# Side-chain swaps in a nanobody modelled against a DUF29 domain-containing protein

A lysine projects from a helix just past the N-terminus of the target, a DUF29 domain-containing protein from Morganellaceae, and in the starting model several nanobody side chains gathered around it. All structures described here were computed, and every statement about binding is a prediction drawn from a modelled interface rather than a measurement.

Target sequence, possibly a single domain of the protein: MSNASKMYHHIKEHIESVRKVSRTGFVENGVTDMVINRACLILSLEYLLSDYRQKHSTVFNALNGKDALIHLVINKYNWLISDVRKMSLNDLLLAITDELSFTKLPDECKNFLSSIHYDKYHNCFEDFPDEEWDTSISQLYL

Starting nanobody (VHH): QVQLQESGGGLVQAGGSLRLSCAASGSDFSNKDVGWYRQAPGKQREFVAISDDVTAKYAGSVKGRFTISRDNAKNTVYLQMNSLEPEDTAVYYCNVADVLSSYWGQGTQVTVSA

Predicted starting complex, target first:
């Protein structure tokens, strides 16, 4: 098993905890697909931001946590930092949709996503609670 | 379908040690990620450790004190807990996860008295 696999399972379990998905008994198939889709999104985002930090961080600013995402959006669009800091997570992810395309992701991430047939899980949660993306998880694996 | 049974919990004084076991039936742990989680009353479930056959990762709060290991011949995963603190008091759960599902045990209570 890869670091991607361990990180995916940790992310998935965290999503299930935040959404209070039952860990015993029956779970609706639609909810399962949405959890898998969200876990793949967060996994992909963390791999993208890990590469971004490697290129753009300095000894003075590691671009920790969500700052890497904010910096990426500012760098991509030249929007004011004050405006970008006010954007919801959903709007930030909308703004970088092209960066999360499968072909742009690092090989380790692509290999894992392919191995689980990620592209068959199309159902998405409509909302994205901030706590669902725990940026400390990726620090264990990346 | 995997069934998991945790054991080895109990009452221990601060500074003490316990070893938790997670035994599987119906499938084995080979090539699977196995995790340990804990939940104290009134708190959200907290990650403790995850491992495969080669590597392990630990929550910062337990790193250096807890060690995960496995015995594939016995289909059992262990969590060795040293230097226990009252803050480690919780029900401890093991899990085995794949893409679609997670298999959980019923949990084992660990209580650390001051």
């Amino acid at each position: 098993m890869s670091n991607a696999s361990k990180m995916y399972h940790h992310i998935k379990e965290h999503i299930e905890s935040v959404r209070k998905v039952s860990r015993t008994g029956f779970v609706e198939n639609g909810v399962t697909d949405m959890v898998i889709n969200r876990a793949c999104l967060i996994l992909s985002l963390e791999y993208l931001l890990s590469d971004y930090r490697q290129k753009h961080s300095t000894v003075f600013n590691a671009l920790n946590g969500k700052d890497a995402l904010i910096h990426l959006v500012i760098n991509k669009y030249n929007w004011l930092i004050s405006d970008v800091r006010k954007m919801s997570l959903n709007d930030l992810l909308l703004a970088i949709t092209d960066e999360l395309s499968f072909t742009k992701l690092p090989d380790e991430c692509k290999n894992f996503l392919s191995s689980i047939h990620y592209d068959k899980y199309h159902n998405c949660f409509e909302d994205f609670p901030d706590e669902e993306w725990d940026t400390s998880i990726s620090q264990l694996y990346l | 379908q995997v069934q998991l049974q945790e054991s080895g919990g109990g009452l221990v004084q601060a500074g003490g040690s316990l070893r938790l076991s997670c035994a599987a039936s119906g499938s084995d742990f080979s090539n699977k990620d196995v995790g340990w989680y804990r939940q104290a009353p009134g708190k959200q479930r907290e990650f403790v450790a995850i491992s495969d056959d080669v590597t392990a990762k630990y929550a910062g709060s337990v790193k250096g004190r807890f060690t995960i290991s496995r015995d594939n011949a016995k289909n059992t995963v262990y969590l060795q807990m040293n230097s226990l603190e009252p803050e480690d008091t919780a029900v401890y759960y093991c899990n085995v996860a794949d893409v679609l599902s997670s298999y959980w045990g019923q949990g084992t209570q660990v209580t650390v008295s001051a």

Residues are numbered sequentially along each chain, without an antibody numbering scheme. The lysine, target Lys6, was met by the binder's Asp33 in CDR1 and by Ile50, Asp52 and Thr55 in CDR2. Framework residues of the binder lay against target His10, Glu13, Arg23 and Leu140, while CDR3 reached target His9, Ile116 and Tyr121. Each step applied one or more swaps to the running best, which was initially the starting nanobody.

## Step 1: D52G, Y58H and L100R

Together, D52G, Y58H and L100R were predicted to diminish binding greatly, and the starting design was kept. In CDR2, Asp52 had formed a salt bridge with target Lys6 and rested against Met1, whereas Tyr58 had only grazed target Leu140. Leu100 in CDR3 had leaned on target Tyr121. The variant could not be placed reliably, so its contacts were unknown. Glycine cannot supply a salt bridge, which offered a plausible explanation, although the other swaps may have contributed.

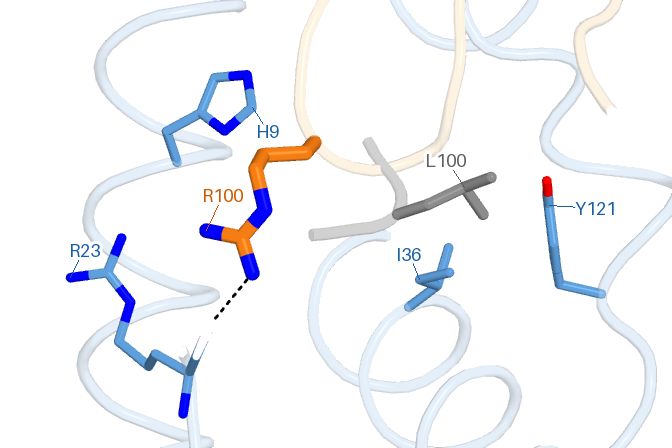
The L100R swap, with the old side chain in gray, the new one in orange, and target His9, Arg23, Ile36 and Tyr121 in blue. In every panel, a dashed line is a polar contact in that particular model; only those that persist from model to model count as bonds in the text.

## Step 2: K32D, I50L and S102L

A steep fall in predicted binding followed K32D, I50L and S102L, and none was retained. Lys32 in CDR1 had been at the fringe of target Met1, and Ser102 in CDR3 at the fringe of target Lys12, Glu13 and Glu16. Only Ile50 had been well engaged, lying against target Lys6 and Tyr141. Leucine is similar in size but branches farther from the backbone, so it may have fitted that space poorly. With no dependable model of the complex, this could not be separated from the effects of the other swaps.

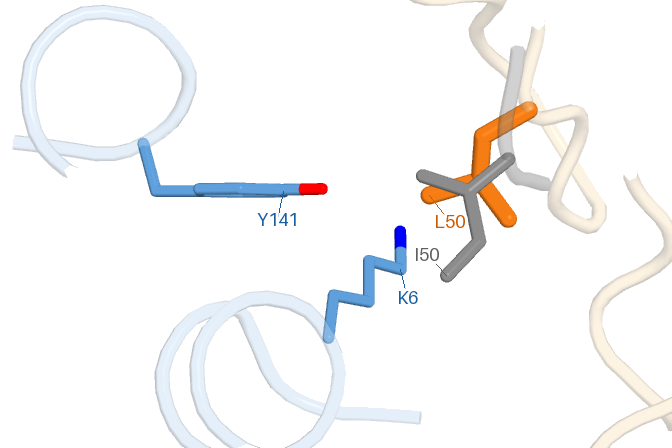
The I50L swap beside target Lys6 and Tyr141.

## Step 3: S101I and S102T

The neighbouring CDR3 swaps S101I and S102T were predicted to boost binding, and both entered the running best. Ser101 had brushed target Lys12, and the isoleucine replacing it made no consistent contact. Thr102, however, formed a hydrogen bond to that lysine, which Ser102 had scarcely reached. The binder's Asp52 also settled against target Lys6. Threonine retains a hydroxyl while restricting local flexibility, and may have presented it more favourably, but neither swap was tested alone.

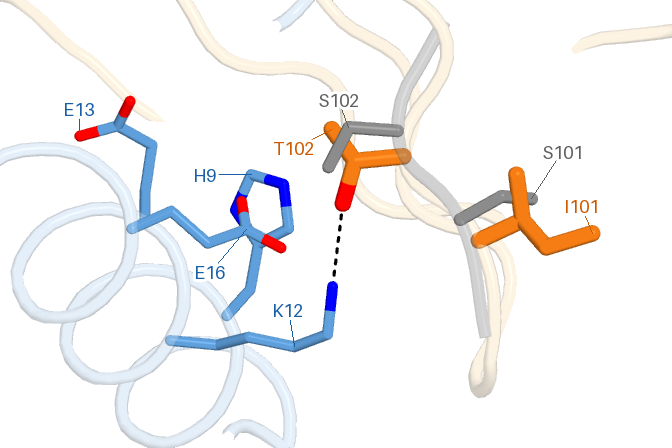
The S102T and S101I swaps near target His9, Lys12, Glu13 and Glu16.

## Step 4: I50G and V99M

Combining I50G with V99M was predicted to diminish binding sharply, so the running best stood. Ile50 in CDR2 had covered target Lys6 and Tyr141, and Val99 in CDR3 had rested on target Ile116. No trustworthy binding arrangement emerged for the variant. Glycine would remove the nonpolar surface at position 50 and loosen the backbone, while methionine would replace a compact side chain with a longer, flexible one. Either could have been responsible.

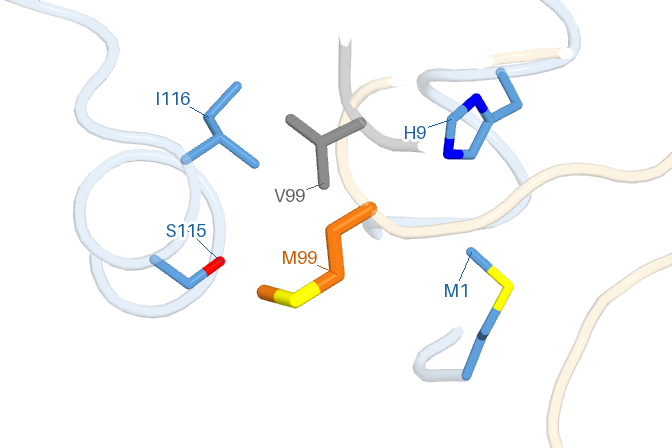
The V99M swap with target Met1, His9, Ser115 and Ile116.

## Step 5: K57V

On its own, K57V was predicted to boost binding, and it was carried forward. Lys57 in CDR2 had lain across target Leu140 and Tyr141 and donated a hydrogen bond to the Leu140 backbone. Valine gave up that bond but kept the packing against both residues. Elsewhere, the binder's Asp33 gained a hydrogen bond to target His9. The binder's Asp52 lost a hydrogen bond to the target Met1 backbone and its packing on Lys6, though the salt bridge survived, and the binder's Tyr93 stopped packing against target Arg23.

The leucine and tyrosine therefore appeared to suit a compact hydrophobic partner. Removing a positive charge from the neighbourhood of target Lys6 may also have helped.

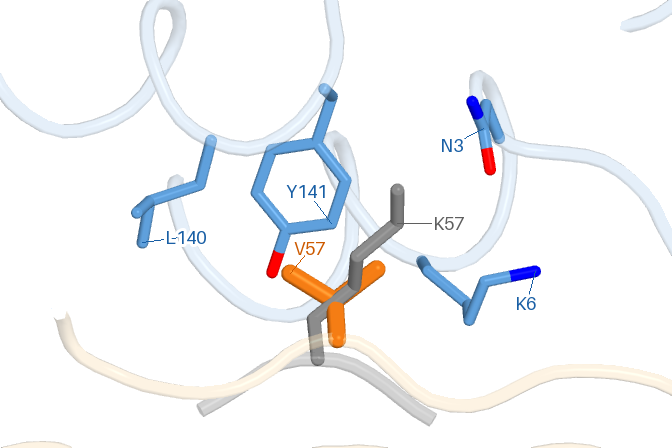
The K57V swap among target Asn3, Lys6, Leu140 and Tyr141.

## Step 6: A97F

Predicted binding was essentially unchanged by A97F, which was not adopted at this step. Ala97 in CDR3 had sat against target His9, and phenylalanine did the same. The position evidently had room for an aromatic ring, but the added surface found no new partner and brought no clear advantage.

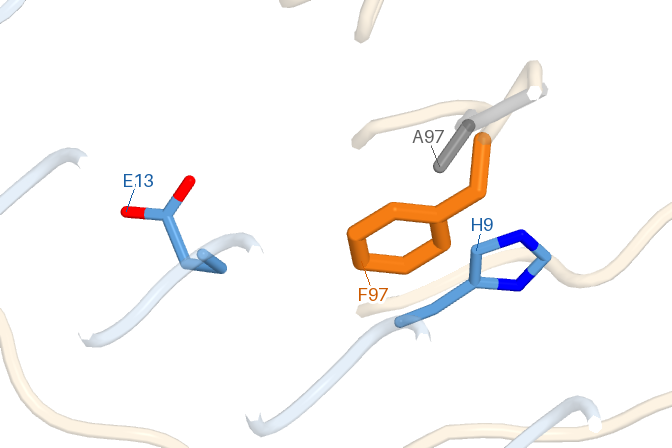
The A97F swap next to target His9 and Glu13.

## Step 7: D98Q and T102E

The CDR3 pair D98Q and T102E was predicted to diminish binding and was set aside. Asp98 had made glancing contact with target His9 and Lys12, and glutamine kept only the touch on His9. Thr102, which in the running best now merely skimmed target Lys12 and Glu16, became a glutamate that formed a salt bridge with Lys12 but also approached the negatively charged Glu16. Repulsion may have outweighed the new bridge, or the loss of charge at position 98 may have mattered. Either way, an added salt bridge did not guarantee a better predicted interface.

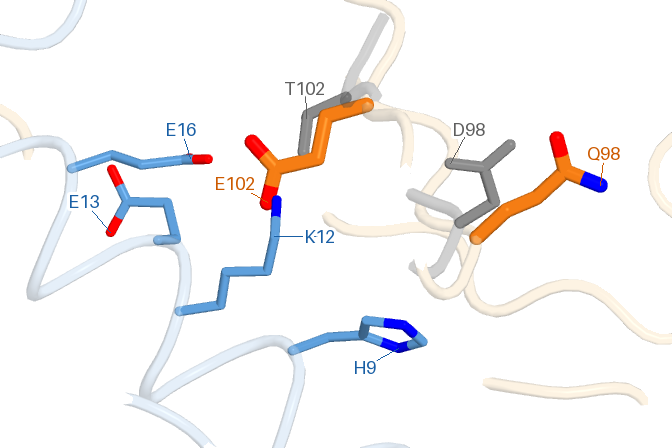
The T102E and D98Q swaps facing target His9, Lys12, Glu13 and Glu16.

## Step 8: N95R, A97R and I101R

Introducing N95R, A97R and I101R into CDR3 was predicted to diminish binding severely, and all were discarded. Asn95 and Ile101 had lacked any stable contact with the target, while Ala97 had touched target His9. The modelling did not settle on a complex. Since phenylalanine had fitted at position 97, size alone was an unconvincing explanation there. More plausibly, the cluster of positive charges was unwelcome beside a target helix bearing Lys6 and Lys12, or it disturbed the loop itself.

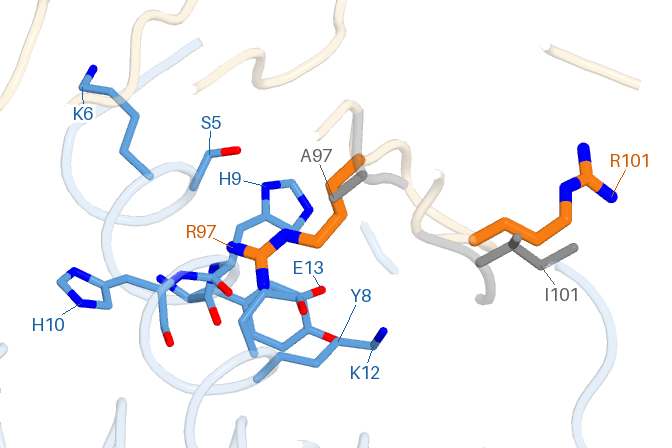
The A97R and I101R swaps, laid onto the earlier design's pose, along the target stretch that includes Lys6, His9, Lys12 and Glu13.

## Step 9: D33R and D98Y

With D33R and D98Y, predicted binding dropped far below that of the running best, which remained in place. Asp33 in CDR1 had hydrogen-bonded to target Ser5 and His9 and nestled against Lys6 and His9, whereas Asp98 in CDR3 had been peripheral. The variant's position on the target was too uncertain to interpret. Arginine at position 33 would replace a short hydrogen-bond acceptor with a long cation beside target Lys6, making it the likelier cause, although the tyrosine could not be excluded.

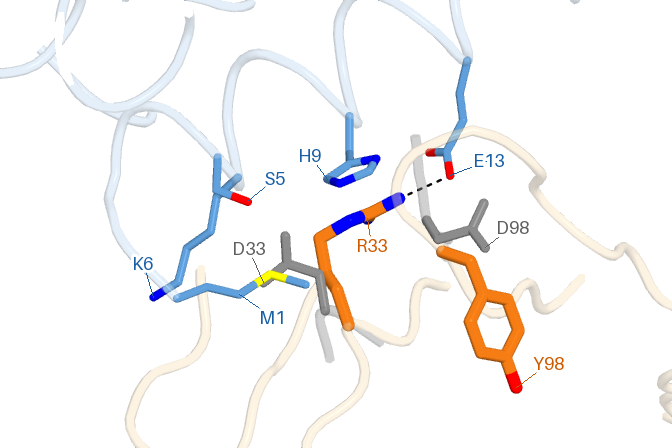
The D33R and D98Y swaps with target Met1, Ser5, Lys6, His9 and Glu13.

## Step 10: D52I

The single CDR2 swap D52I was predicted to diminish binding greatly and was rejected. Asp52 had paired with the charge of target Lys6 and lain against Met1, and with isoleucine no convincing complex was obtained. Because nothing else changed, the loss could be assigned to this position. Isoleucine might offer nonpolar surface to a methionine, but it cannot balance a lysine's charge, which suggested that the carboxylate was the essential feature.

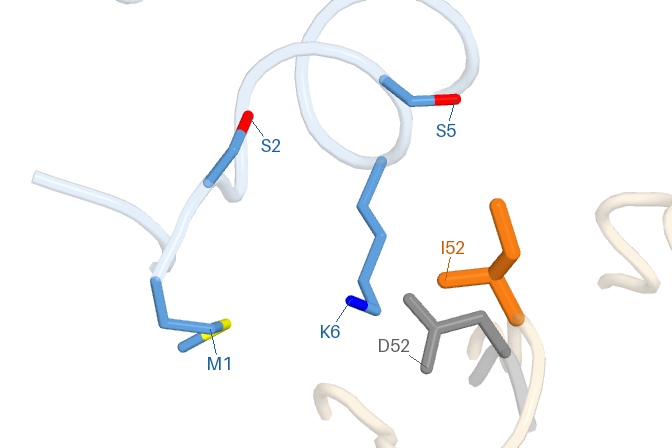
The D52I swap beside target Met1, Ser2, Ser5 and Lys6.

## Step 11: D52H and T55R

A large decline in predicted binding accompanied D52H and T55R, leaving the running best unaltered. In CDR2, Asp52 had held target Lys6 through a salt bridge and Thr55 had held it through a hydrogen bond. His52 lay against target Ser2 and Lys6 without forming the bridge, and Arg55 hardly reached the lysine. Proximity alone thus seemed a poor substitute for oxygen atoms able to engage its ammonium group, though the share of each swap was unknown.

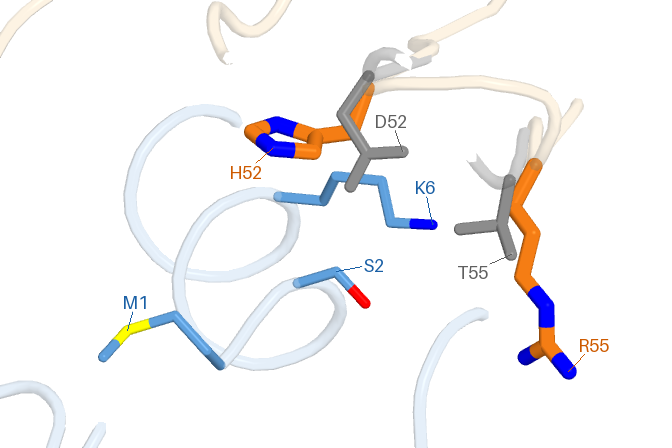
The D52H and T55R swaps around target Met1, Ser2 and Lys6.

## Step 12: Y58F

Y58F was predicted to leave binding about where it was, and the tyrosine was retained. At this CDR2 position, both rings made only marginal contact with target Leu140. The hydroxyl had no hydrogen-bonding partner on the target, which probably explained why its removal mattered so little.

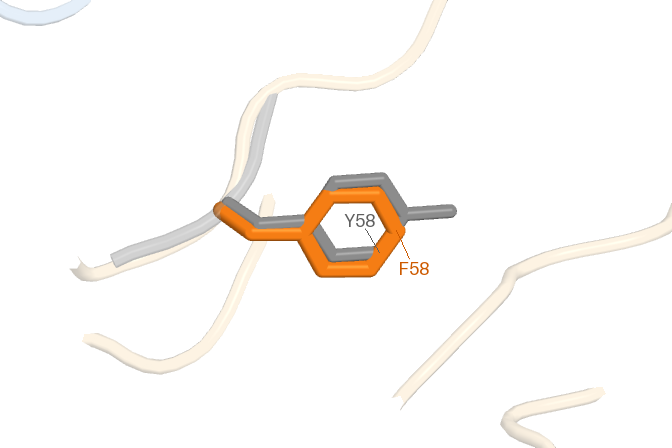
The Y58F swap, with no target residue close enough to be drawn.

## Step 13: A97F, D98E and L100E

The CDR3 swaps A97F, D98E and L100E were jointly predicted to boost binding, and the variant became the running best. Phe97 rested on target His9 as alanine had, and Glu98 stayed at the edge of the interface. Leu100 had simply leaned on target Tyr121, but Glu100 hydrogen-bonded to that tyrosine, packed against both it and Ile36, and made a backbone hydrogen bond with target Lys12. The binder's Val99 also gained a backbone hydrogen bond with target Tyr8.

Glutamate combines a short hydrocarbon stem with a polar tip, a good match for a tyrosine's ring and hydroxyl. Since A97F alone had been neutral and Glu98 made little contact, L100E was the most likely source of the gain, although it was never isolated.

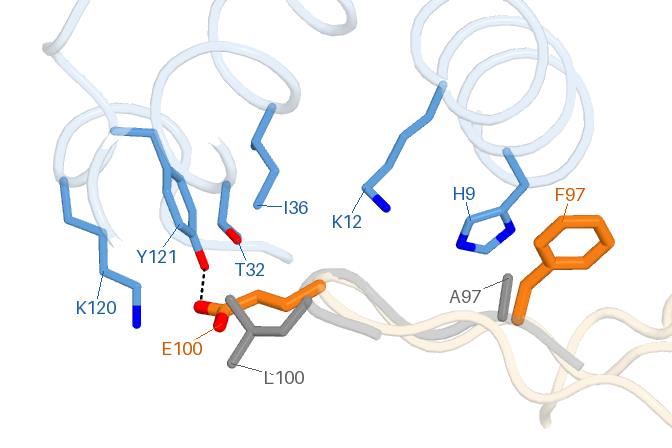
The L100E and A97F swaps with target His9, Lys12, Thr32, Ile36, Lys120 and Tyr121.

## Step 14: T55R, V57S and V99Q

Taken together, T55R, V57S and V99Q were predicted to diminish binding heavily, and none was kept. In CDR2, Thr55 had hydrogen-bonded to target Lys6, and Val57 had covered target Leu140 and Tyr141. Val99 in CDR3 had engaged target Ile116 and, through a backbone hydrogen bond, Tyr8. No credible arrangement was found for the variant. The swaps would put a cation beside a lysine and polar groups against hydrophobic surfaces, any of which could have been costly.

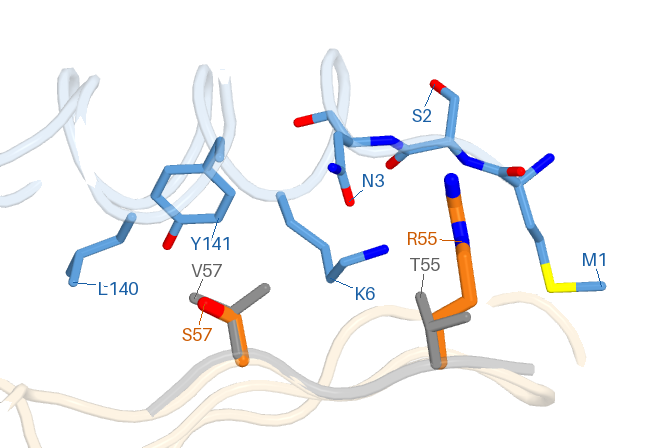
The V57S and T55R swaps, laid onto the earlier design's pose, near target Met1, Lys6, Leu140 and Tyr141.

## Step 15: D52Q and E100T

Binding was predicted to diminish greatly with D52Q and E100T, and the running best was preserved. Gln52 in CDR2 only skirted target Ser2 and Lys6, losing the aspartate's salt bridge. Thr100 in CDR3 still lay against target Ile36 and Tyr121 but lacked the glutamate's hydrogen bonds with Tyr121 and Lys12. The binder's Val99 lost its backbone hydrogen bond with target Tyr8, while its Val57 gained contact with target Lys6. Polar interactions had thus disappeared at both sites. The result agreed with the other replacements of Asp52, so it could not establish how much Glu100 mattered.

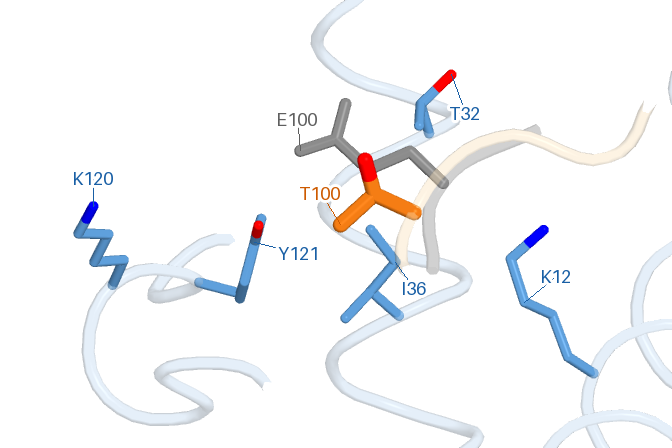
The E100T swap with target Lys12, Thr32, Ile36, Lys120 and Tyr121.

## The resulting design

The best design overall came from step 13 and carried K57V, A97F, D98E, L100E, S101I and S102T. Its interface was modelled with confidence, and it was predicted to bind far better than the starting nanobody.

Final nanobody: QVQLQESGGGLVQAGGSLRLSCAASGSDFSNKDVGWYRQAPGKQREFVAISDDVTAVYAGSVKGRFTISRDNAKNTVYLQMNSLEPEDTAVYYCNVFEVEITYWGQGTQVTVSA

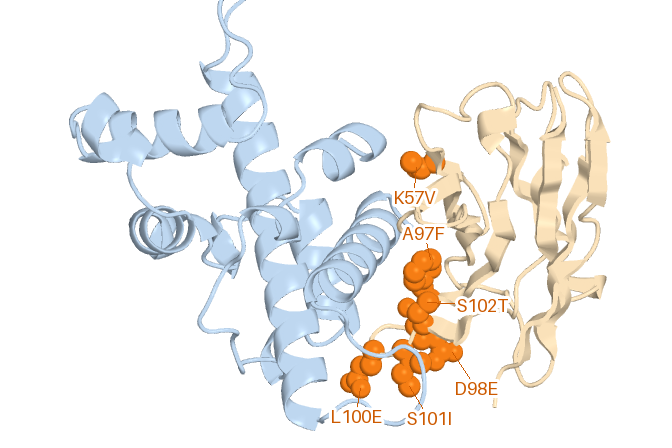
The whole final complex, with the target in pale blue, the binder in pale orange and the side chains that differ from the start as orange spheres.

## What the target asked of a binder

The predictions most clearly favoured aspartate at binder position 52, opposite target Lys6, since every variant lacking it fared far worse. They were also consistent with small oxygen-bearing side chains around that lysine, namely the binder's Thr55 and Asp33, the latter bonding to target Ser5 and His9. Compact hydrophobic residues appeared to suit the nonpolar patches, with the binder's Val57 on target Leu140 and Tyr141, Ile50 on Lys6 and Tyr141, and Val99 on Ile116. Glutamate at binder position 100 seemed well matched to target Tyr121 and Ile36. Of these preferences, only those at positions 52 and 57 rested on isolated swaps.

The framework aromatics Tyr37, Phe47 and Trp104 supplied further packing but were never varied. Binder position 58 tolerated tyrosine or phenylalanine, and position 97 alanine or phenylalanine. The predictions argued against removing the charge at position 52 and, less firmly because the swaps were combined, against adding arginines along the target's lysine-bearing helix, replacing Ile50 or the interface valines, or placing an acid at position 102 beside target Glu16.